The starting design was a helical minibinder of 79 residues, modelled with its second and third helices against a TIGR04076 family protein from unclassified candidate division Zixibacteria. All structures and outcomes described here were predicted, not measured.

Target sequence: MAKKKVGSKKIPDIKVEVKSVKGKCALGHKPGEVFYFQGGTTPENLCVEAMLTVIPTARTLMFKGTHFWVSDPDAIEVCCPDPVNLVVFEVRRLKKKLG

Starting design: SREWRRLYRILLEAVDRDDEKAAKRALSRFMHRNPSPAYIDIALLAAYVIFQGARQGVSKEEIKAGLEIVDRIARRLLQ

Computed backbone of the complex, before any changes:
Amino acid sequence: MAKKKVGSKKIPDIKVEVKSVKGKCALGHKPGEVFYFQGGTTPENLCVEAMLTVIPTARTLMFKGTHFWVSDPDAIEVCCPDPVNLVVFEVRRLKKKLG
Amino acid sequence: SREWRRLYRILLEAVDRDDEKAAKRALSRFMHRNPSPAYIDIALLAAYVIFQGARQGVSKEEIKAGLEIVDRIARRLLQ
């Protein structure tokens, strides 16, 4: 399958913010750091291990889904899979495209 | 795909030398440059094998065997 534009202009952008770090992240992520999924693309500097949990969540939000156990329909917190150096992220669907 | 074959070689080398950062950087770049779901999902599968395998104590040999399976899948999916 060739590289395709999968309707990226109509998919909402997703903001990912580091909210907390329990230990010491191997890639040095710090609270307040922000990453974006723009039109289905992935951020270049977000830890790939964290993306194992972030991408499924981001896709739910990109495709008009919600996480029914969370009161805010546009955002949810998730964490990386490292329980020792746990990084917690807020994953948020944006109403306006960034670019 | 040529992009996948290059990534696969980089990942095998990174696993051999325990270069976690090299593997993560190559995977992140590959996903960023290839934003289709198939490419992203293959990269995530490889990442799962490498990093969750290592976390659970799976040997380098078994991790590389898992990557070989991912490679066979990628060759069919990413033609």
């Amino acid at each position: 399958m060739a590289k395709k534009k999968v309707g990226s202009k109509k998919i909402p952008d997703i903001k990912v913010e580091v909210k907390s770090v329990k230990g010491k992240c191997a890639l040095g992520h710090k609270p307040g750091e922000v990453f974006y999924f723009q039109g289905g693309t992935t951020p270049e500097n977000l830890c790939v291990e964290a993306m194992l949990t972030v991408i499924p969540t981001a896709r739910t939000l990109m495709f008009k889904g919600t996480h029914f156990w969370v009161s805010d329909p546009d955002a949810i917190e998730v964490c990386c899979p490292d329980p020792v150096n746990l990084v917690v992220f807020e994953v948020r669907r944006l109403k306006k495209k960034l670019g | 795909s040529r992009e996948w074959r290059r990534l696969y070689r980089i990942l095998l080398e990174a696993v051999d030398r325990d270069d976690e950062k090299a593997a993560k950087r190559a995977l992140s770049r590959f996903m960023h440059r290839n934003p289709s779901p198939a490419y992203i999902d293959i990269a995530l599968l490889a990442a799962y094998v490498i990093f969750q395998g290592a976390r659970q104590g799976v040997s380098k040999e078994e991790i590389k065997a898992g990557l070989e399976i991912v490679d066979r899948i990628a060759r069919r999916l990413l033609q």

Binder Leu27, Met31, Leu44 and Ala47 covered a hydrophobic patch formed by target Val48, Met51, Leu52 and Ile55. Binder Ser28 and His32 hydrogen-bonded to the backbone of an adjoining target loop. Salt bridges joined binder Lys24 to target Glu49, binder Arg55 to target Glu49 and Asp82, and binder Asp41 to target Arg59.

## Round 1

The binder substitutions Glu20Ala, Leu27Phe, Leu44Phe and Gln79Tyr were together predicted to be strongly deleterious and were discarded. The variant could not be placed reliably on the target. Both leucines had rested on the target's hydrophobic patch, so bulkier rings may have crowded it, outweighing any relief from removing a negative charge near target Glu49.

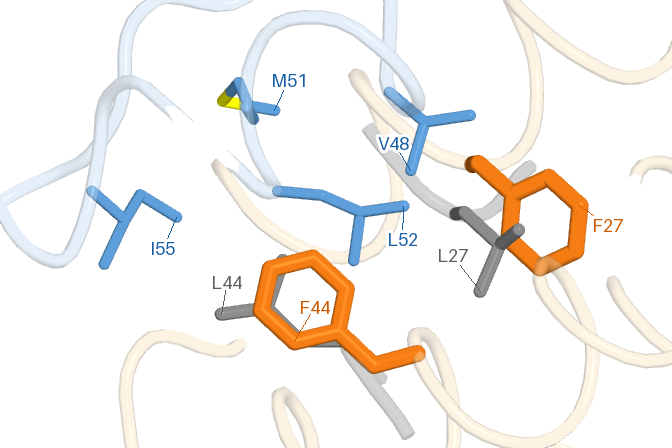
Leu44Phe and Leu27Phe beside target Val48, Met51, Leu52 and Ile55, with old side chains gray, new ones orange and target residues blue. Here and below, any dashes link polar atoms that lie close in one sampled model; the discussion ignores those that don't recur across predictions.

## Round 2

Lys24Glu with Leu77Ile was predicted to be neutral, and the starting design was retained. Binder position 24 lost its salt bridge to target Glu49, but the glutamate still lay against target Leu27 and Val48 and hydrogen-bonded to the latter's backbone. Binder Glu20 also no longer sat close to target Glu49. These changes may have offset the lost bridge. Binder position 77 stayed outside the interface.

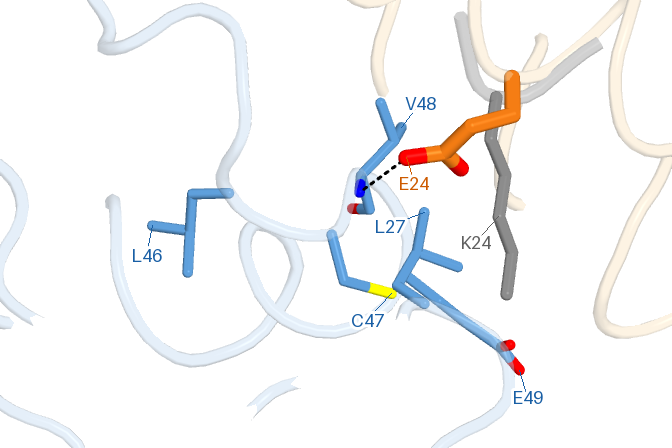
Lys24Glu beside target Leu27, Cys47, Val48 and Glu49.

## Round 3

A variant carrying Leu27Lys, Arg33Asp, Asp41Tyr and Tyr48Ala ranked far lower and was dropped. No dependable binding arrangement emerged. Plausible causes were the charge introduced where binder Leu27 had met target Val48 and the removal of the carboxylate paired with target Arg59. Binder Arg33 and Tyr48 had made little or no contact.

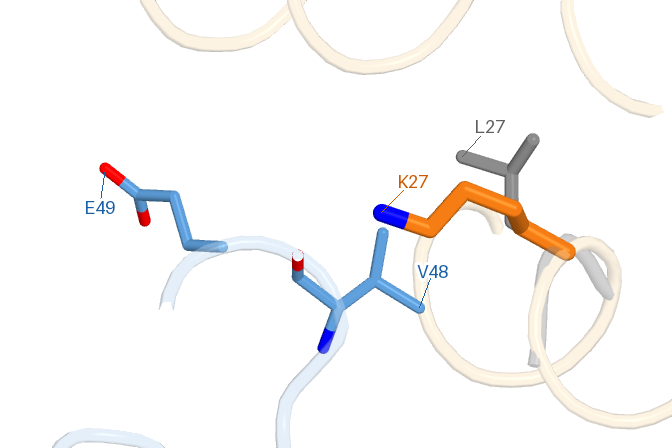
Leu27Lys, overlaid on the earlier pose, near target Val48 and Glu49.

## Round 4

Ser28Met and Arg33Tyr were predicted to stabilize the complex, and this variant became the best design so far. Binder Ser28 had hydrogen-bonded to the backbone of target Glu44, whereas methionine lay along target Leu27, Asn45, Leu46, Cys47 and Val48. Its long, flexible, nonpolar side chain probably buried enough surface to repay the lost bond. Binder Tyr33 only grazed target Glu44, although the two contributions were not separated.

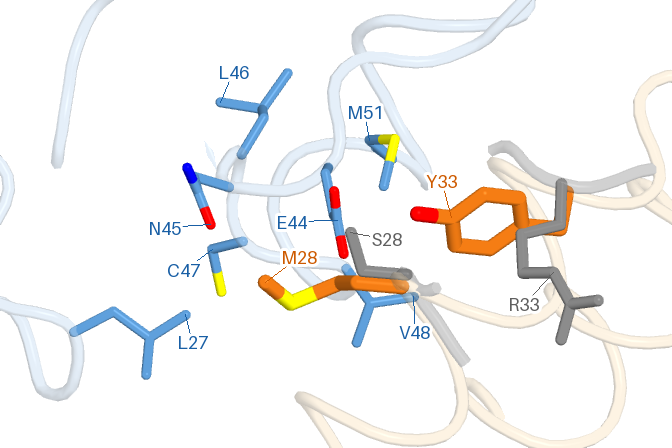
Ser28Met and Arg33Tyr with target Leu27, Glu44 through Val48, and Met51.

## Round 5

With Lys21Ser and Lys24Thr, the modelled interaction became much weaker, and neither was kept. The binder's placement was uncertain. Its Lys21 had only brushed target Ala26 and Leu27, while its Lys24 had stretched across target Leu27, Cys47 and Val48 to pair with Glu49. A short, branched threonine probably could not span that surface, and both new residues favor helices less than lysine does.

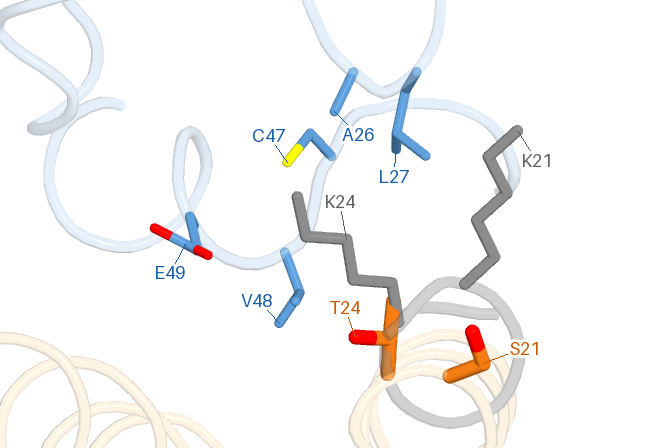
Lys24Thr and Lys21Ser near target Ala26, Leu27, Val48 and Glu49.

## Round 6

Glu20Val plus Lys24Phe was predicted to destabilize the complex severely and was rejected. The pair removed both a repelling and an attracting charge near target Glu49, perhaps leaving that carboxylate in an unsuitably nonpolar setting. No trustworthy model of the new contacts was obtained.

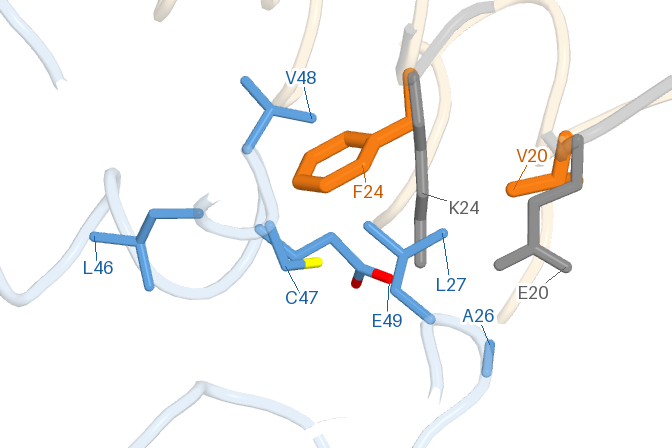
Lys24Phe and Glu20Val, superimposed on the earlier pose, with target Ala26, Leu27, Val48 and Glu49.

## Round 7

Leu44Val with Arg55Val ranked far below the best design so far and was set aside. Binder Leu44 had nestled against target Met51, Leu52 and Ile55, but the shorter valine scarcely reached the latter two. Binder Val55 kept none of arginine's contacts, including the salt bridges to target Glu49 and Asp82. Looser packing, lost charge pairing or both could explain the decline.

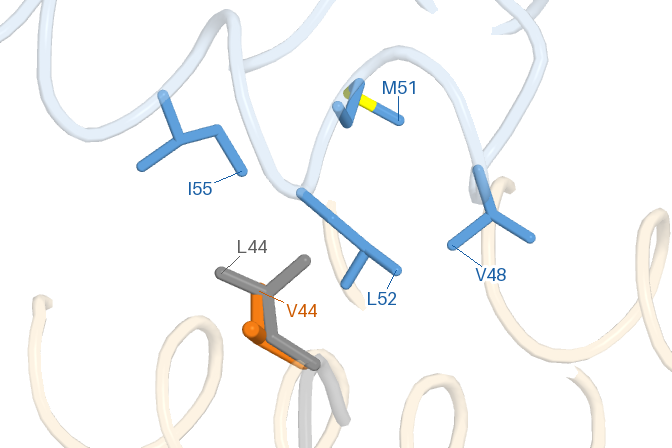
Leu44Val facing target Val48, Met51, Leu52 and Ile55.

## Round 8

The combination of Lys24Phe and Met28Gly was predicted to be highly deleterious and was not adopted. Binder Phe24 touched the same residues as lysine had, but could not form the salt bridge with target Glu49. Glycine, which lacks a side chain, gave up nearly all of methionine's contact. Target Val48 also lost binder Ala47 and Phe51 as partners while gaining binder Met31, suggesting that the helices had shifted.

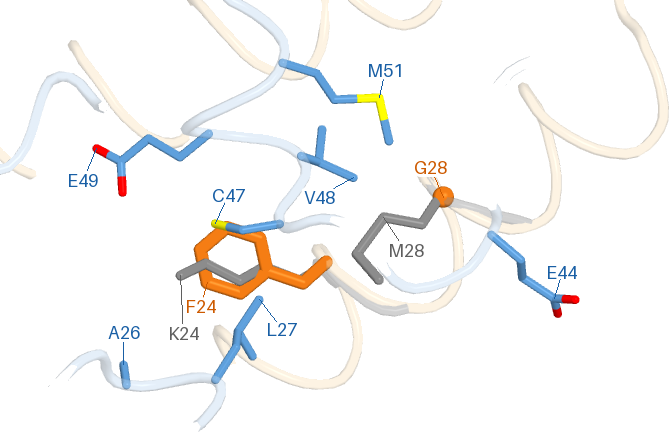
Lys24Phe and Met28Gly with target Leu27, Glu44, Cys47, Val48 and Glu49.

## Round 9

Lys21Glu, Leu27Lys, Pro35Ser and Gln52His greatly weakened the modelled interaction and were discarded. The binder found no well-defined position. As in round 3, lysine replaced a leucine that had covered target Val48, where burying a charge would be costly. Removing binder Pro35 from beside target Thr41 may also have mattered, while the other two positions had made only glancing contact.

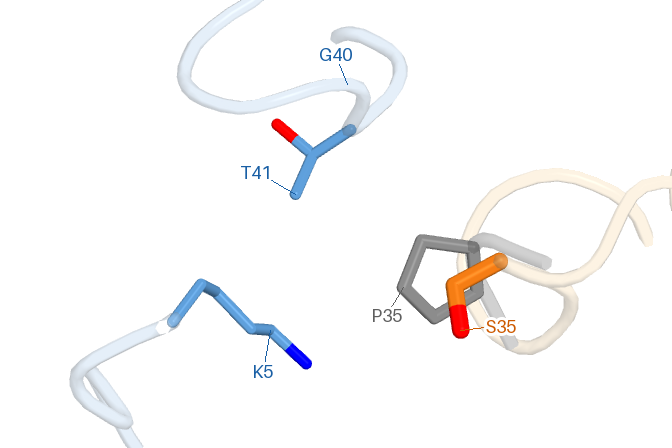
Pro35Ser, laid onto the earlier pose, near target Lys5, Gly40 and Thr41.

## Round 10

Glu20Arg and Glu62Ala were predicted to be beneficial and were carried forward. Binder Glu20 had held a negative charge near target Glu49, and arginine turned that repulsion into a salt bridge. Binder position 62, in the fourth helix, had no lasting contact before or after. The charge reversal was therefore the likelier cause, though it was not tested alone.

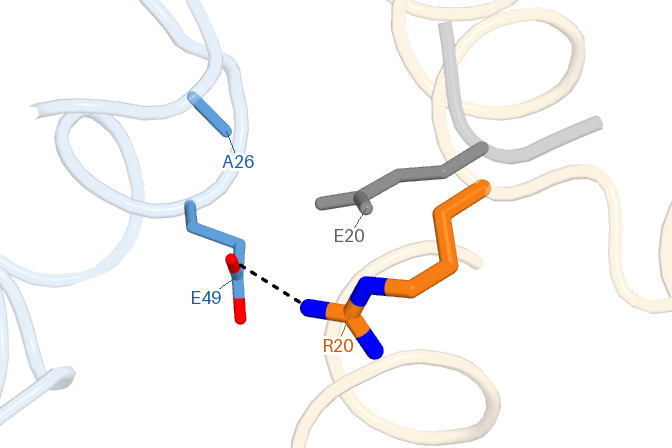
Glu20Arg beside target Ala26 and Glu49.

## Round 11

Lys24Phe combined with Arg55Met ranked much lower, leaving the round 10 design in place. The complex could not be modelled with confidence. Both replaced residues had formed salt bridges to target Glu49, and the arginine had also paired with target Asp82. Uncharged side chains presumably served this acidic region poorly, even with binder Arg20 present.

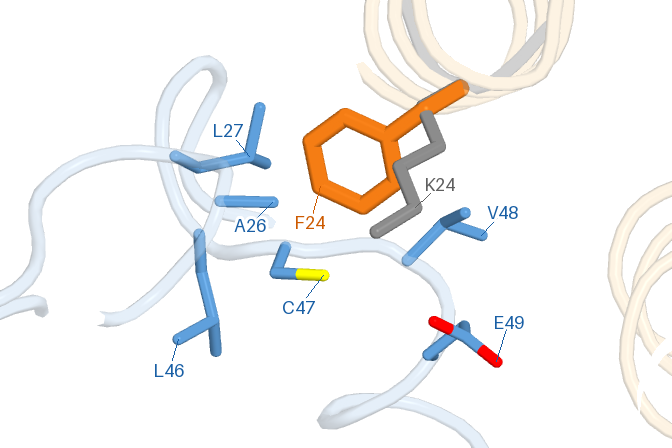
Lys24Phe, overlaid on the earlier pose, with target Leu27, Cys47, Val48 and Glu49.

## Round 12

Arg25Tyr, Pro37Val, Gly66Ala and Glu68Arg strengthened the modelled interaction, and all four entered the best design so far. Binder Arg25 had made no persistent contact, but tyrosine settled against target Leu27, a suitable nonpolar partner for its ring. Binder position 37 still only skimmed target Arg59, and positions 66 and 68 remained off the interface. Alanine in place of glycine may have steadied the fourth helix, so the gain could not be assigned to tyrosine alone.

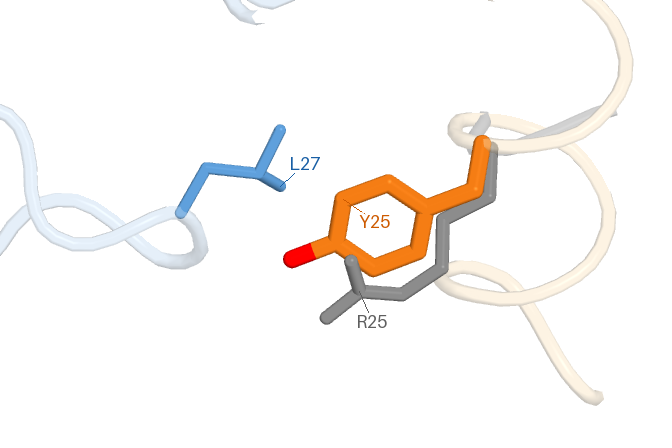
Arg25Tyr next to target Leu27.

## Round 13

The variant with Glu3Lys and Ile40Leu ranked lower and was not retained. Binder Leu40 kept isoleucine's contact with target Thr42 and also reached target Ile55. However, binder Met31 traded target Thr42 for Val48, which in turn lost binder Ala47. The differently branched side chain may have disturbed neighboring packing more than it added. Binder position 3 did not engage the target in either form.

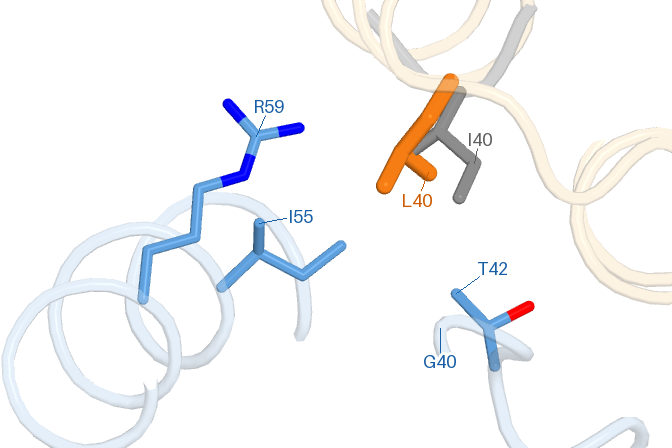
Ile40Leu among target Gly40, Thr42, Ile55 and Arg59.

## Round 14

Leu44Phe and Arg55Phe were predicted to destabilize the complex greatly and were dropped. No reliable docking was found. One ring may have been too large for leucine's place against target Met51, Leu52 and Ile55, and the other could not reproduce arginine's salt bridge to target Glu49.

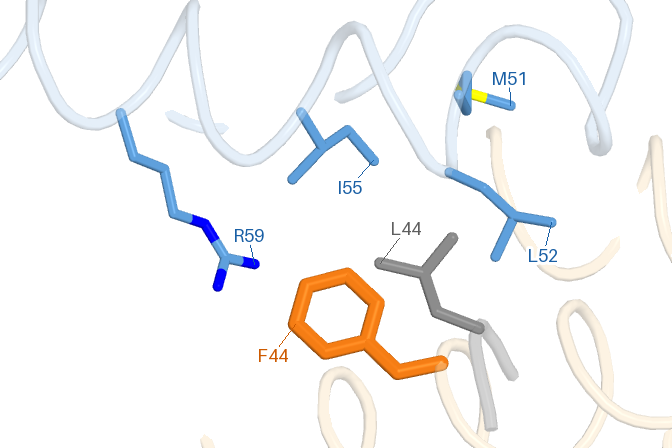
Leu44Phe, superimposed on the earlier pose, facing target Met51, Leu52, Ile55 and Arg59.

## Round 15

Together, Glu3Met, Lys24Glu, Tyr33Arg and Asn34Glu were predicted to be strongly deleterious and were rejected. Binder Glu24 again exchanged the salt bridge for a hydrogen bond to the backbone of target Val48. Binder Tyr33 had by now been lying against target Glu44 and hydrogen-bonding to it, and arginine did neither. Binder Met28 lost target Leu46 and Cys47, and target Val48 swapped binder Ala47 for Met31. Binder Met3 and Glu34 made no consistent contact. Since Lys24Glu had been tolerated in round 2, the decline may have reflected its companions or its changed surroundings.

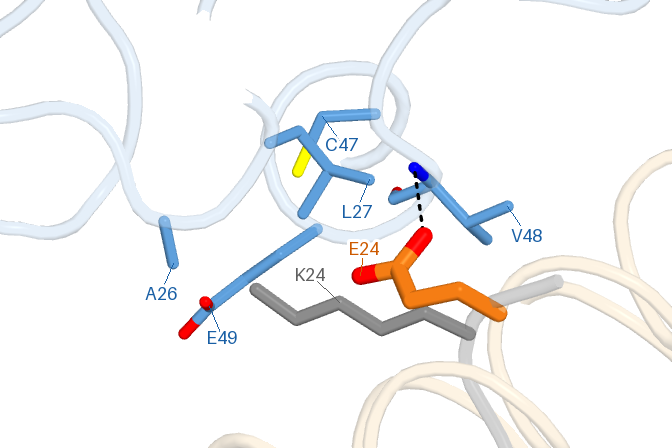
Lys24Glu with target Ala26, Leu27, Cys47, Val48 and Glu49.

## Round 16

After Lys24Phe and Met31Asn, the modelled interaction was far weaker, and the pair was not kept. The binding mode was unresolved. Besides removing a partner for target Glu49, the changes put a short polar side chain where binder Met31 had contacted target Thr42 and Met51, probably a poor match for that surface.

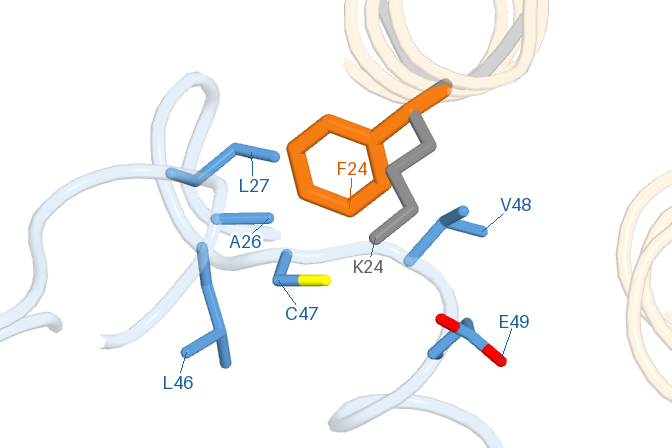
Lys24Phe, laid onto the earlier pose, beside target Leu27, Cys47, Val48 and Glu49.

## The resulting design

The round 12 design was the best overall, ranking far higher than the start with a confidently predicted interface. It carried Glu20Arg, Arg25Tyr, Ser28Met, Arg33Tyr, Pro37Val, Glu62Ala, Gly66Ala and Glu68Arg.

Final sequence: SREWRRLYRILLEAVDRDDRKAAKYALMRFMHYNPSVAYIDIALLAAYVIFQGARQGVSKEAIKAALRIVDRIARRLLQ

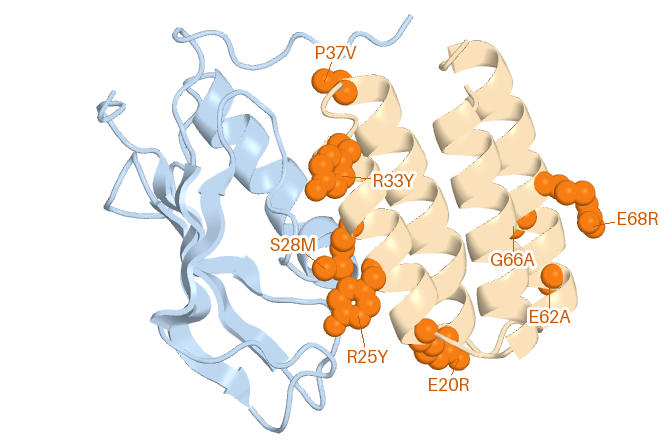
The whole final complex, with the target pale blue, the binder pale orange and side chains that differ from the start as orange spheres.

## What the predictions favored

At the center, the predictions favored closely fitted nonpolar side chains: binder Leu27, Ala47 and Phe51 around target Val48, binder Met31 and Ile40 at target Thr42, and binder Leu44 against target Met51, Leu52 and Ile55. Higher-ranking designs extended this coverage with binder Met28 along the target loop, binder Tyr25 at target Leu27 and binder Tyr33 at target Glu44.

Around that core, they favored complementary polar groups: binder Lys24 and Arg55 at target Glu49, binder Asp41 at target Arg59, and binder His32 hydrogen-bonded to target Thr42. Arginine at binder position 20 accompanied a gain, although its salt bridge was not among the final contacts.

The changes to avoid, by these predictions, were lysine or phenylalanine at binder position 27, a smaller or bulkier residue at 44, loss of methionine at 28 or 31, and a nonpolar residue at 55. Every variant with phenylalanine or threonine at binder position 24 also ranked far lower, yet glutamate was tolerated once, suggesting that a long, flexible polar side chain mattered there beyond charge alone. Because substitutions always came in groups, each single-position preference remained an inference.